The target is a T9SS type A sorting domain-containing protein from Lentimicrobium sp., and the sequence considered here may represent just one domain of it. Its site is built largely from β-strands and neighbouring loops, and combines a group of hydrophobic side chains with several charged ones.

Target sequence: MDFQTGTDQQYPLFASQLNIFPNPVNASGNFSFNAPGSGTAELSLFDLAGKKVAHNSLPISTPGMRSLALNQVFGNLKAREGLYILEVKSDEFRVSGKAIIE

The starting design is a helical minibinder of 92 residues: SSESEREERRRLLRRALRLLSPREVVRLIRRVRRRRYGSDDVLISRREAMEMLEEALRERGASDPELLREVVDEEMPFIAAVLRRNGILKPD

Modelled complex:
């Protein structure tokens, strides 16, 4: 059983490890996550067809919670309206969240 | 490989669906329901709910109909509970 039990009113089945805001997000927005360690992180945005529509590498010099602007990380993101997954991956961790672009 | 790509699409689609909040799931279904019936008050069957969620996700980028159906079907017990709580599903 996930972090919910029975028929209580909570969904999703597991907590988002990365939050995109505002939700829905327009052409610009921010995301936040906790980085448990330092190192180079690969940031990828995927559409629901599995296509990586944006990517960048960033150094993480200090562990901890951080917030970043989507346009700062990915530039002038020209994403169609849709549902996307943002993933941040390094040798030490992988976190993801969803973005609803409207 | 083609199989590896399909499995990655499954992983991403499953994750996206599991990250939707109850409010977001309800909003997606209500949008399709309103389009089909012109009303916010029509109760729908479990099968209709699956079809509507599939339609909503296709509109938002899901491109493999068979895979989408498989993933939505996997998650239907939890989705149905959300929709029932919100007065959207017909009684069993």
């Amino acid at each position: 059983m996930d972090f919910q039990t029975g028929t209580d009113q909570q969904y999703p089945l597991f907590a988002s490890q990365l939050n995109i805001f505002p939700n829905p997000v327009n052409a610009s927005g921010n995301f936040s996550f906790n980085a448990p360690g330092s190192g180079t992180a690969e940031l990828s945005l995927f559409d629901l067809a599995g296509k990586k529509v944006a990517h960048n590498s960033l150094p993480i010099s200090t562990p901890g919670m951080r917030s970043l602007a989507l346009n700062q990380v990915f530039g002038n993101l020209k994403a169609r309206e849709g549902l996307y997954i943002l993933e941040v991956k390094s040798d030490e961790f992988r976190v993801s969240g969803k973005a609803i672009i409207e | 490989s083609s199989e590896s790509e399909r499995e990655e699409r499954r992983r991403l689609l499953r994750r996206a669906l599991r990250l939707l909040s109850p409010r977001e799931v309800v909003r997606l279904i209500r949008r399709v329901r309103r389009r089909r019936y012109g009303s916010d008050d029509v109760l729908i069957s479990r099968r209709e709910a699956m079809e509507m969620l599939e339609e909503a996700l296709r509109e938002r980028g899901a491109s493999d109909p068979e895979l989408l159906r498989e993933v939505v079907d996997e998650e239907m017990p939890f989705i149905a509970a959300v929709l029932r709580r919100n007065g959207i599903l017909k009684p069993d």

All structures and binding outcomes described here are computed predictions, with no experimental measurement behind them.

At the start, the binder's first helix lays Leu12, Leu13, Ala16 and Leu19 across a target surface that includes Phe46, Leu48, Leu83, Ile85 and Lys98. Binder Arg11, Glu24 and Arg31 form salt bridges with target Glu87, Lys98 and Glu102, respectively. Each candidate makes one or two replacements in the best design so far, always on the binder.

## Candidate 1: Arg18Lys/Gly61Lys

The predicted effect of Arg18Lys/Gly61Lys on binding is strongly negative. Beforehand, binder Arg18 only grazes target residues 11 to 14, while binder Gly61, in a loop, shares a backbone hydrogen bond with target Ala49. Afterwards, the binder cannot be placed reliably. The loop may need glycine's conformational freedom, but the two replacements are not separated here, and neither is kept.

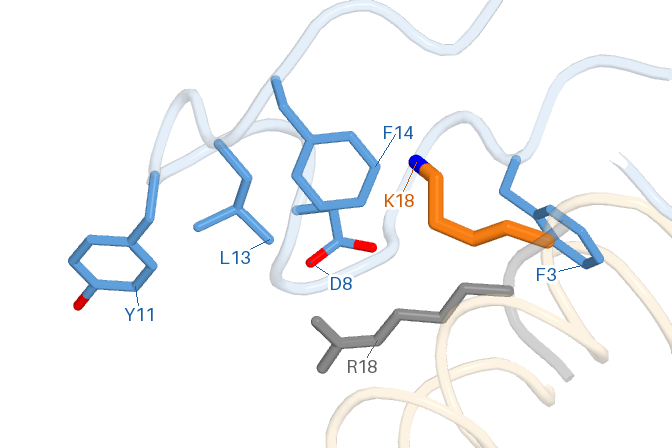
Arg18Lys near target Tyr11, Leu13 and Phe14, with the old side chain in gray, the new one in orange and target residues in blue. Each close-up shows one of several predicted models, with close polar atoms joined by dashes; some don't hold up in repeat predictions, and the text doesn't count them.

## Candidate 2: Ser63Ala/Arg85Ser

Introduced into the starting design, Ser63Ala/Arg85Ser produces no net change in predicted binding. Alanine in the binder loop rests against target Ala49, which serine only brushed, and the pose shifts. Binder position 85, in the fourth helix, makes no lasting contact in either form. The pair is not carried forward.

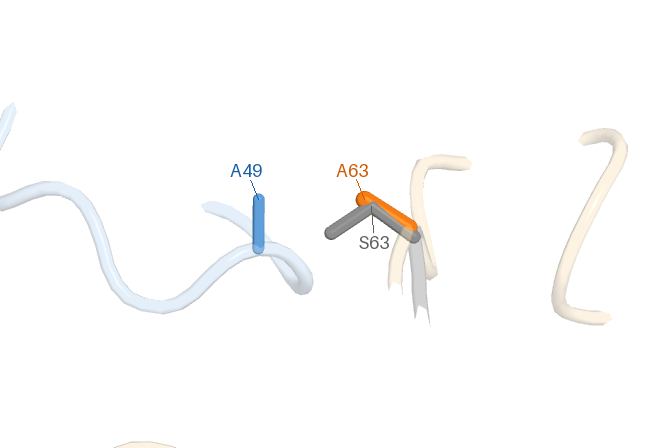
Ser63Ala beside target Ala49.

## Candidate 3: Arg11Phe/Leu12Gln

Relative to the starting design, Arg11Phe/Leu12Gln makes the modelled interaction far weaker, leaving no dependable pose. Binder Arg11 originally pairs with target Glu87, despite the nearby positive charge of target Arg94, and binder Leu12 covers target Phe46, Gly50 and Ile85. Phenylalanine cannot form that salt bridge, and glutamine brings a polar amide to a hydrophobic patch, so either could be responsible.

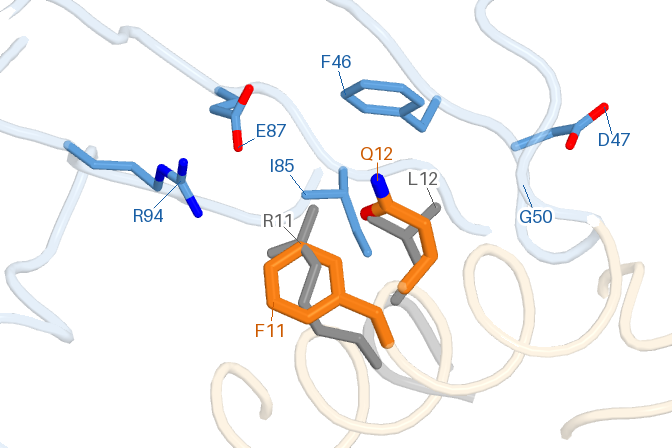
Arg11Phe/Leu12Gln with target Phe46, Gly50, Ile85, Glu87 and Arg94.

## Candidate 4: Arg18Ser

The interface after Arg18Ser is predicted to be less stable, and the binder's placement becomes uncertain. Since this first-helix arginine has only glancing contact with target Tyr11, Pro12, Leu13 and Phe14, the contacts do not explain the loss.

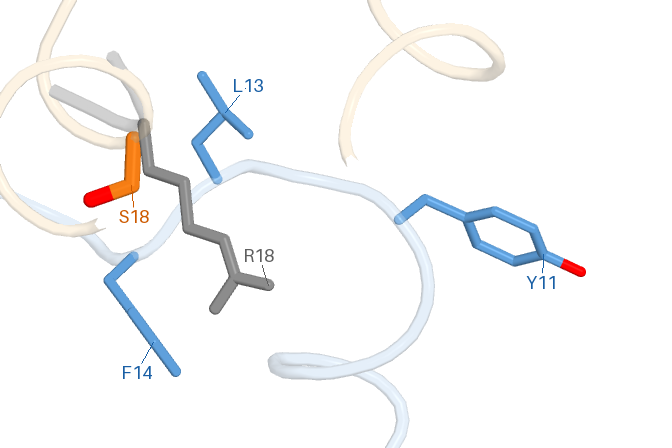
Arg18Ser near target Tyr11, Leu13 and Phe14.

## Candidate 5: Leu20Pro

Against the target, the Leu20Pro form is predicted to perform far worse than the starting design. Binder Leu20 lies just beyond the first helix, against target Leu83, and no convincing complex emerges with proline. Proline shortens the hydrophobic reach and constrains the backbone, which may distort the turn into the second helix.

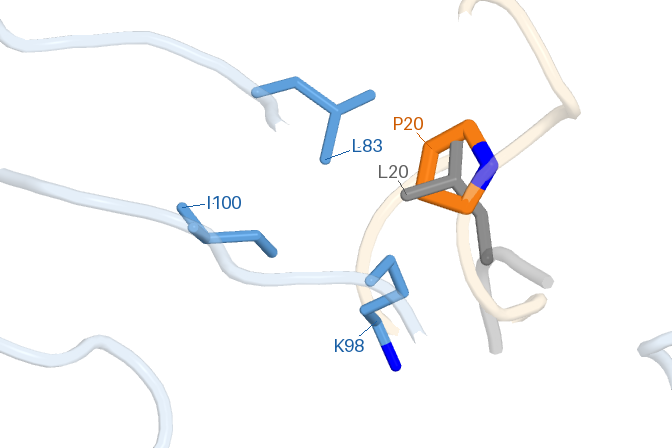
Leu20Pro laid onto the earlier design's pose, with target Leu83, Lys98 and Ile100.

## Candidate 6: Arg60Met

The computed effect of Arg60Met on binding is positive. In the binder's third helix, methionine preserves arginine's packing against target Gly82 and Leu83 and its backbone hydrogen bond to the latter, while also reaching target Ile100. A flexible, uncharged side chain probably suits this nonpolar patch better. This candidate becomes the best design so far.

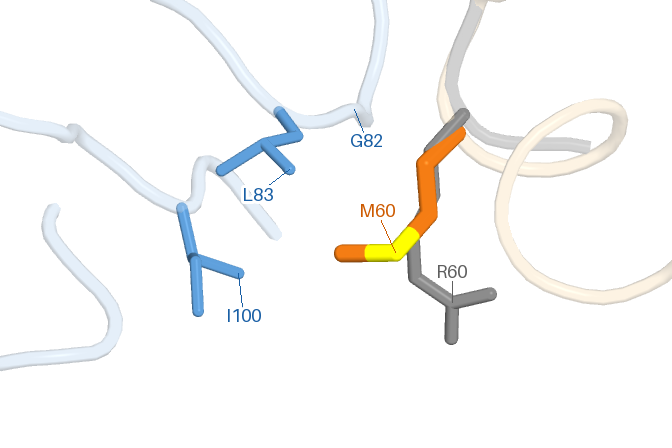
Arg60Met with target Gly82, Leu83 and Ile100.

## Candidate 7: Glu24Gln

Introduced into the best design so far, Glu24Gln produces a large loss in predicted binding. From the second helix, binder Glu24 forms a salt bridge with target Lys98, hydrogen-bonds to target Asn23 and lies against target Ile100. Glutamine retains only the lysine as a partner, through packing and a hydrogen bond. The pose moves, and binder Leu12, Ala16 and Met60 each lose a hydrophobic contact, suggesting that the charge helps position the whole binder.

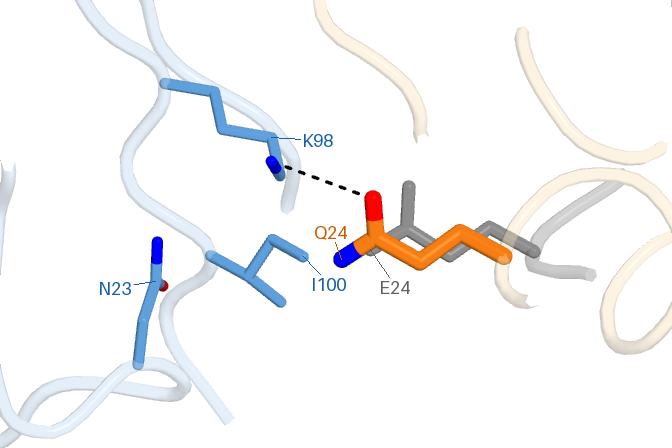
Glu24Gln with target Asn23, Lys98 and Ile100.

## Candidate 8: Leu19Ile

Relative to the best design so far, Leu19Ile makes the predicted interaction much weaker. Binder Leu19 fits against target Gly97 and Lys98, with a backbone hydrogen bond to the lysine, whereas the isoleucine form has no reliable pose. The two side chains are isomers, so shape probably matters, and branching next to the backbone is also less favorable in a helix.

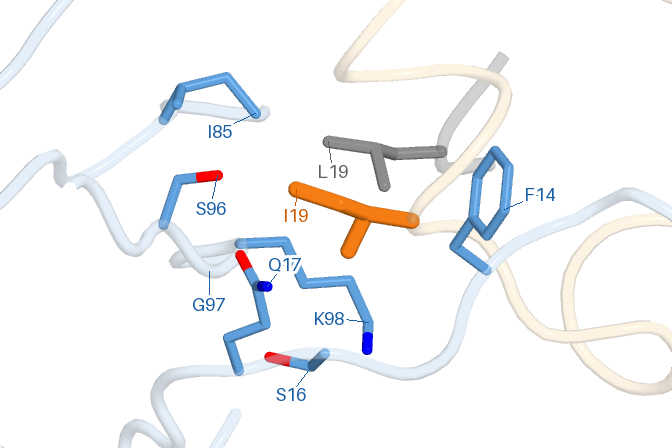
Leu19Ile with target Ser16, Ile85, Gly97 and Lys98.

## Candidate 9: Glu24Tyr

The modelled interface after Glu24Tyr is far less stable. Tyrosine still touches target Ile100 but gives up the polar links to target Asn23 and Lys98. As the binder shifts, its Arg9 gains contact with target Gly50, but its Leu12, Leu13 and Met60 lose packing. Aromatic bulk appears no substitute for the carboxylate.

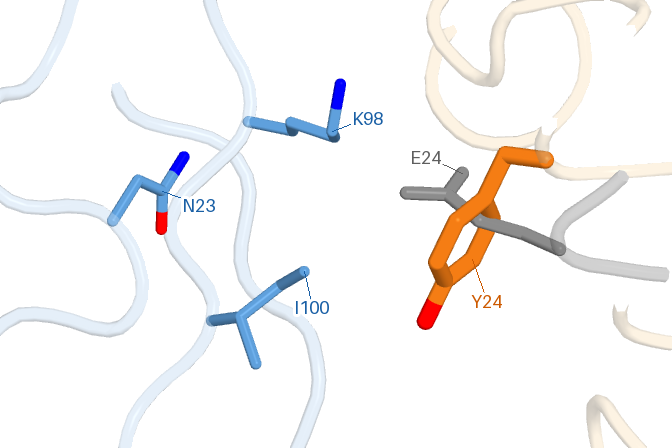
Glu24Tyr with target Asn23, Lys98 and Ile100.

## Candidate 10: Ser21Thr/Met50Gln

The Ser21Thr/Met50Gln form is predicted to perform better against the target than the best design so far. Threonine, in the loop after the first helix, lightly touches target Pro12 and Lys98, where serine had no persistent contact. Binder position 50, in the third helix, has none before or after. These contacts scarcely explain the gain, and both replacements are carried forward without either taking the credit.

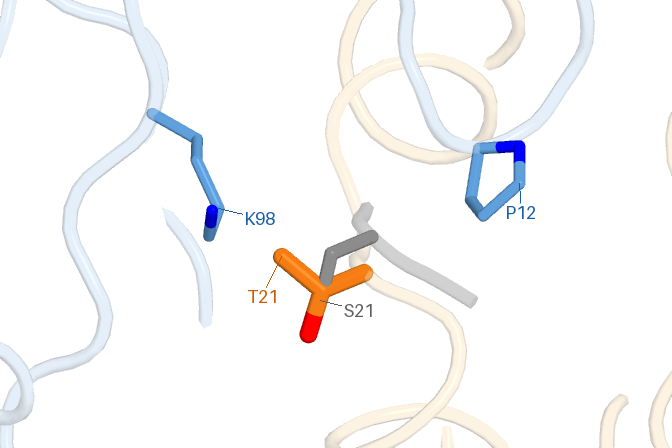
Ser21Thr near target Pro12 and Lys98.

## Candidate 11: Arg11Ser/Gly61Glu

The expected effect of Arg11Ser/Gly61Glu on binding is strongly negative, and no trustworthy pose remains. Serine cannot reproduce the salt bridge to target Glu87, while glutamate adds bulk and charge where glycine skims target Leu48 and Ala49. Either change, or both, could account for the loss.

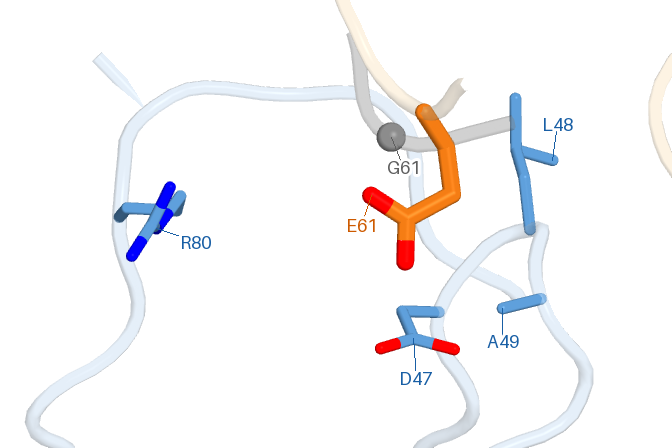
Gly61Glu with target Asp47, Leu48, Ala49 and Arg80.

## Candidate 12: Leu19Gln

Introduced into the best design so far, Leu19Gln produces a loss in computed binding. Glutamine keeps the contacts with target Gly97 and Lys98 and adds a hydrogen bond to the lysine's backbone, but leaves target Ser16. In the altered pose, binder Arg11 loses its salt bridge, binder Arg15 leaves target Phe14, and binder Leu12 exchanges target Gly50 for Leu48. The extra bond apparently cannot offset this rearrangement.

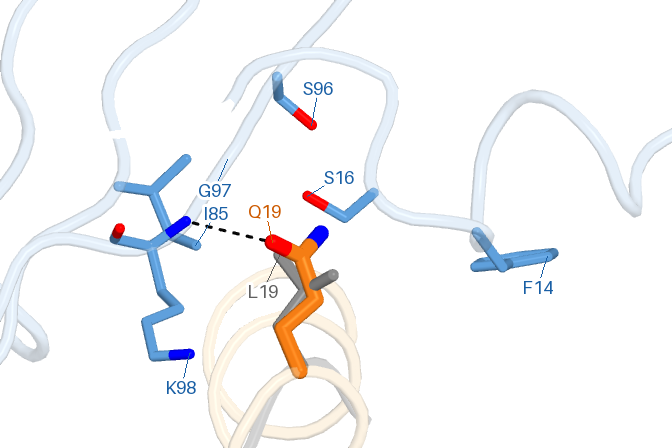
Leu19Gln with target Phe14, Ser16, Gly97 and Lys98.

## Candidate 13: Arg15Asp

Arg15Asp makes the predicted interaction neither stronger nor weaker than that of the best design so far. The first-helix arginine lies against target Phe14 and hydrogen-bonds to target Gln17 and Ser96, whereas aspartate merely grazes target Ile85. Those bonds may bring little net benefit, perhaps because water can satisfy the same groups. The replacement is not kept.

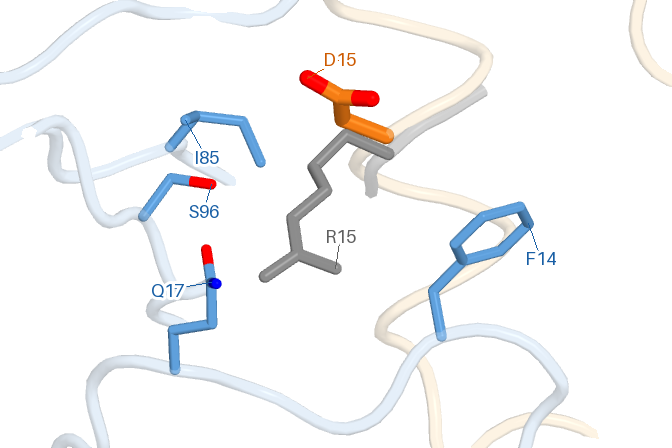
Arg15Asp with target Phe14, Gln17, Ile85 and Ser96.

## Candidate 14: Leu20Pro

With Leu20Pro now made in the updated design, the interface is again predicted to be far less stable. Leucine here contacts both target Leu83 and Lys98, and the proline form cannot be positioned with confidence. The repeat suggests a local cause, whether lost packing or backbone strain.

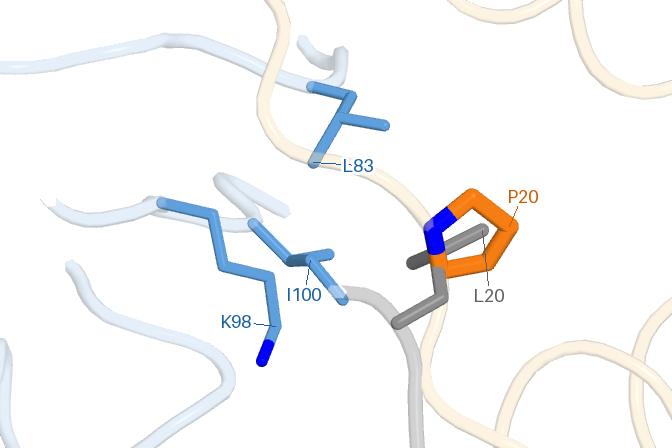
Leu20Pro superimposed on the earlier design's pose, beside target Leu83, Lys98 and Ile100.

## Candidate 15: Met60Arg

Against the target, the Met60Arg form is expected to perform worse than the best design so far. The restored arginine keeps its contact with target Gly82 and the backbone hydrogen bond, but lacks methionine's packing against target Leu83 and Ile100. This reversal supports a nonpolar preference, and methionine stays.

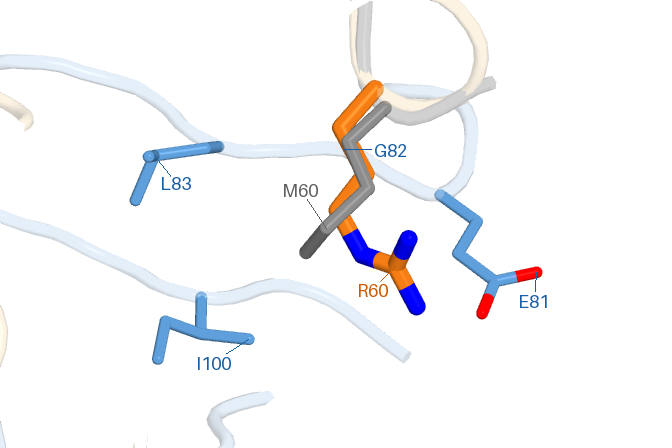
Met60Arg with target Glu81, Gly82, Leu83 and Ile100.

## Candidate 16: Pro22Ile/Glu24Phe

The predicted effect of Pro22Ile/Glu24Phe on binding is strongly negative, with no credible pose. Binder Pro22 previously meets target Pro12 from the start of the second helix, and binder Glu24 pairs with target Lys98. Losing that salt bridge is a likely cause, given the glutamine and tyrosine results, although removing proline may contribute.

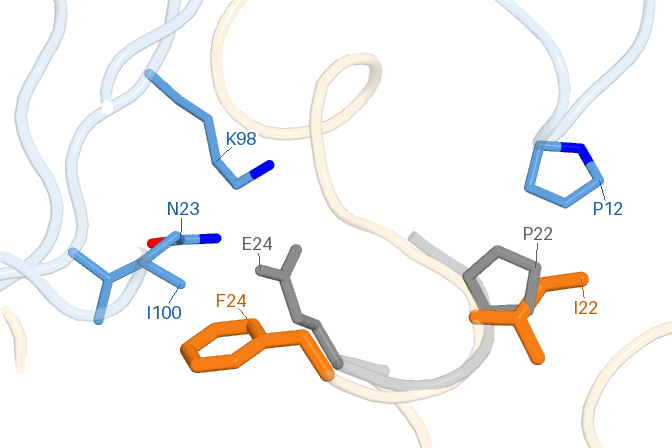
Pro22Ile/Glu24Phe laid onto the earlier design's pose, with target Pro12, Asn23, Lys98 and Ile100.

## Candidate 17: Arg15Leu

Introduced into the best design so far, Arg15Leu produces a gain in predicted binding. Leucine trades arginine's hydrogen bonds and contact with target Phe14 for packing against target Ile85 and Ser96. The pose adjusts, and binder Ala16 loses touch with target Ile85. As arginine and aspartate fare alike here, the benefit probably comes from nonpolar packing. Leucine is carried forward.

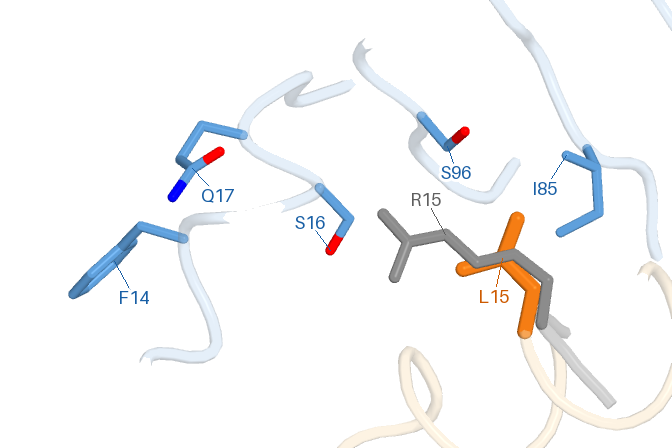
Arg15Leu with target Phe14, Gln17, Ile85 and Ser96.

## Candidate 18: Leu15Met/Phe78Met

Relative to the best design so far, Leu15Met/Phe78Met leaves the modelled interaction about as strong. Binder Met15 keeps leucine's partners, and binder Met78, in the fourth helix, reaches target Leu13 and Phe14, where phenylalanine had no consistent contact. Binder Arg18 gains backbone hydrogen bonds to the same two residues, and binder Ala16 regains target Ile85. The added contacts bring no evident advantage, and the pair is not kept.

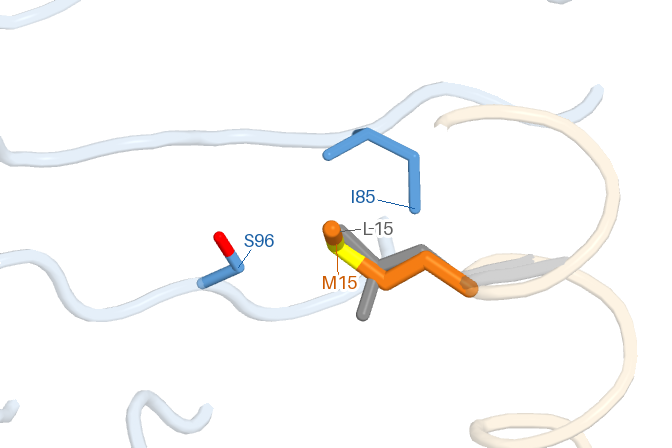
Leu15Met with target Ile85 and Ser96, the old binder laid onto the new pose.

## Candidate 19: Glu7Ala

The interface after Glu7Ala is predicted to be about as stable as before. Neither side chain engages the target steadily from this first-helix position, although binder Arg18 gains a backbone hydrogen bond to target Phe14. The replacement is not adopted.

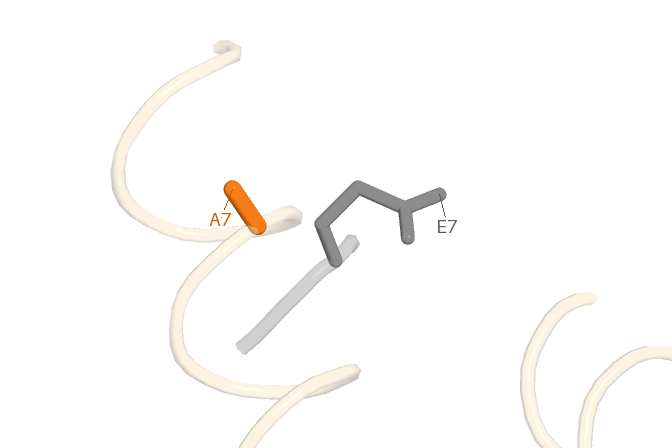
Glu7Ala, with no target residue near enough to be drawn.

## The resulting design

The best design overall is candidate 17, which carries Arg15Leu/Ser21Thr/Met50Gln/Arg60Met. It is predicted to bind far better than the starting design, and its interface is modelled with confidence.

Final sequence: SSESEREERRRLLRLALRLLTPREVVRLIRRVRRRRYGSDDVLISRREAQEMLEEALREMGASDPELLREVVDEEMPFIAAVLRRNGILKPD

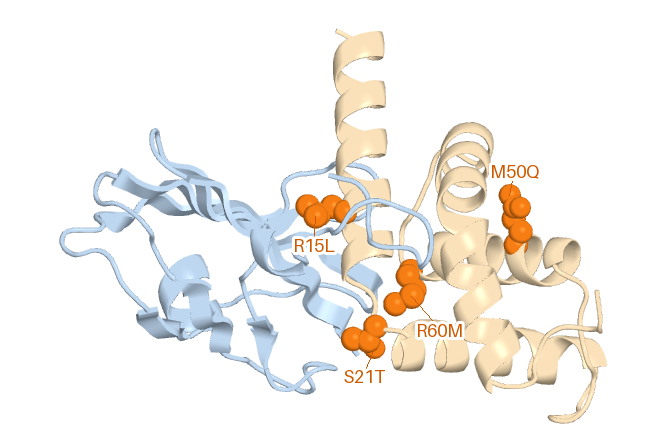
The final complex, with the target in pale blue, the binder in pale orange and side chains that differ from the start as orange spheres.

The predictions favor a binder with a broad hydrophobic face. Its Leu12 covers target Phe46 and Ile85, its Leu13 meets target Leu48, its Leu19 fits against target Gly97 and Lys98, and its Ala16 and Leu20 rest on target Leu83. This face is best extended by leucine, or possibly methionine, at binder position 15 and by methionine at position 60. Among the charged contacts, the clearest preference is for binder Glu24 opposite target Lys98. Binder Arg11 and Arg27 also pair with target Glu87 and Glu102, although their individual contributions are not isolated. Binder Thr21 and Gln50 are favored as a pair.

Within the binder, the predictions argue against removing the charge at position 24, placing proline at 20, using isoleucine or glutamine at 19, or shortening Arg18 to serine. More tentatively, since the evidence comes from paired replacements, they favor keeping binder Arg11 and Leu12, along with Gly61 where its backbone meets target Ala49.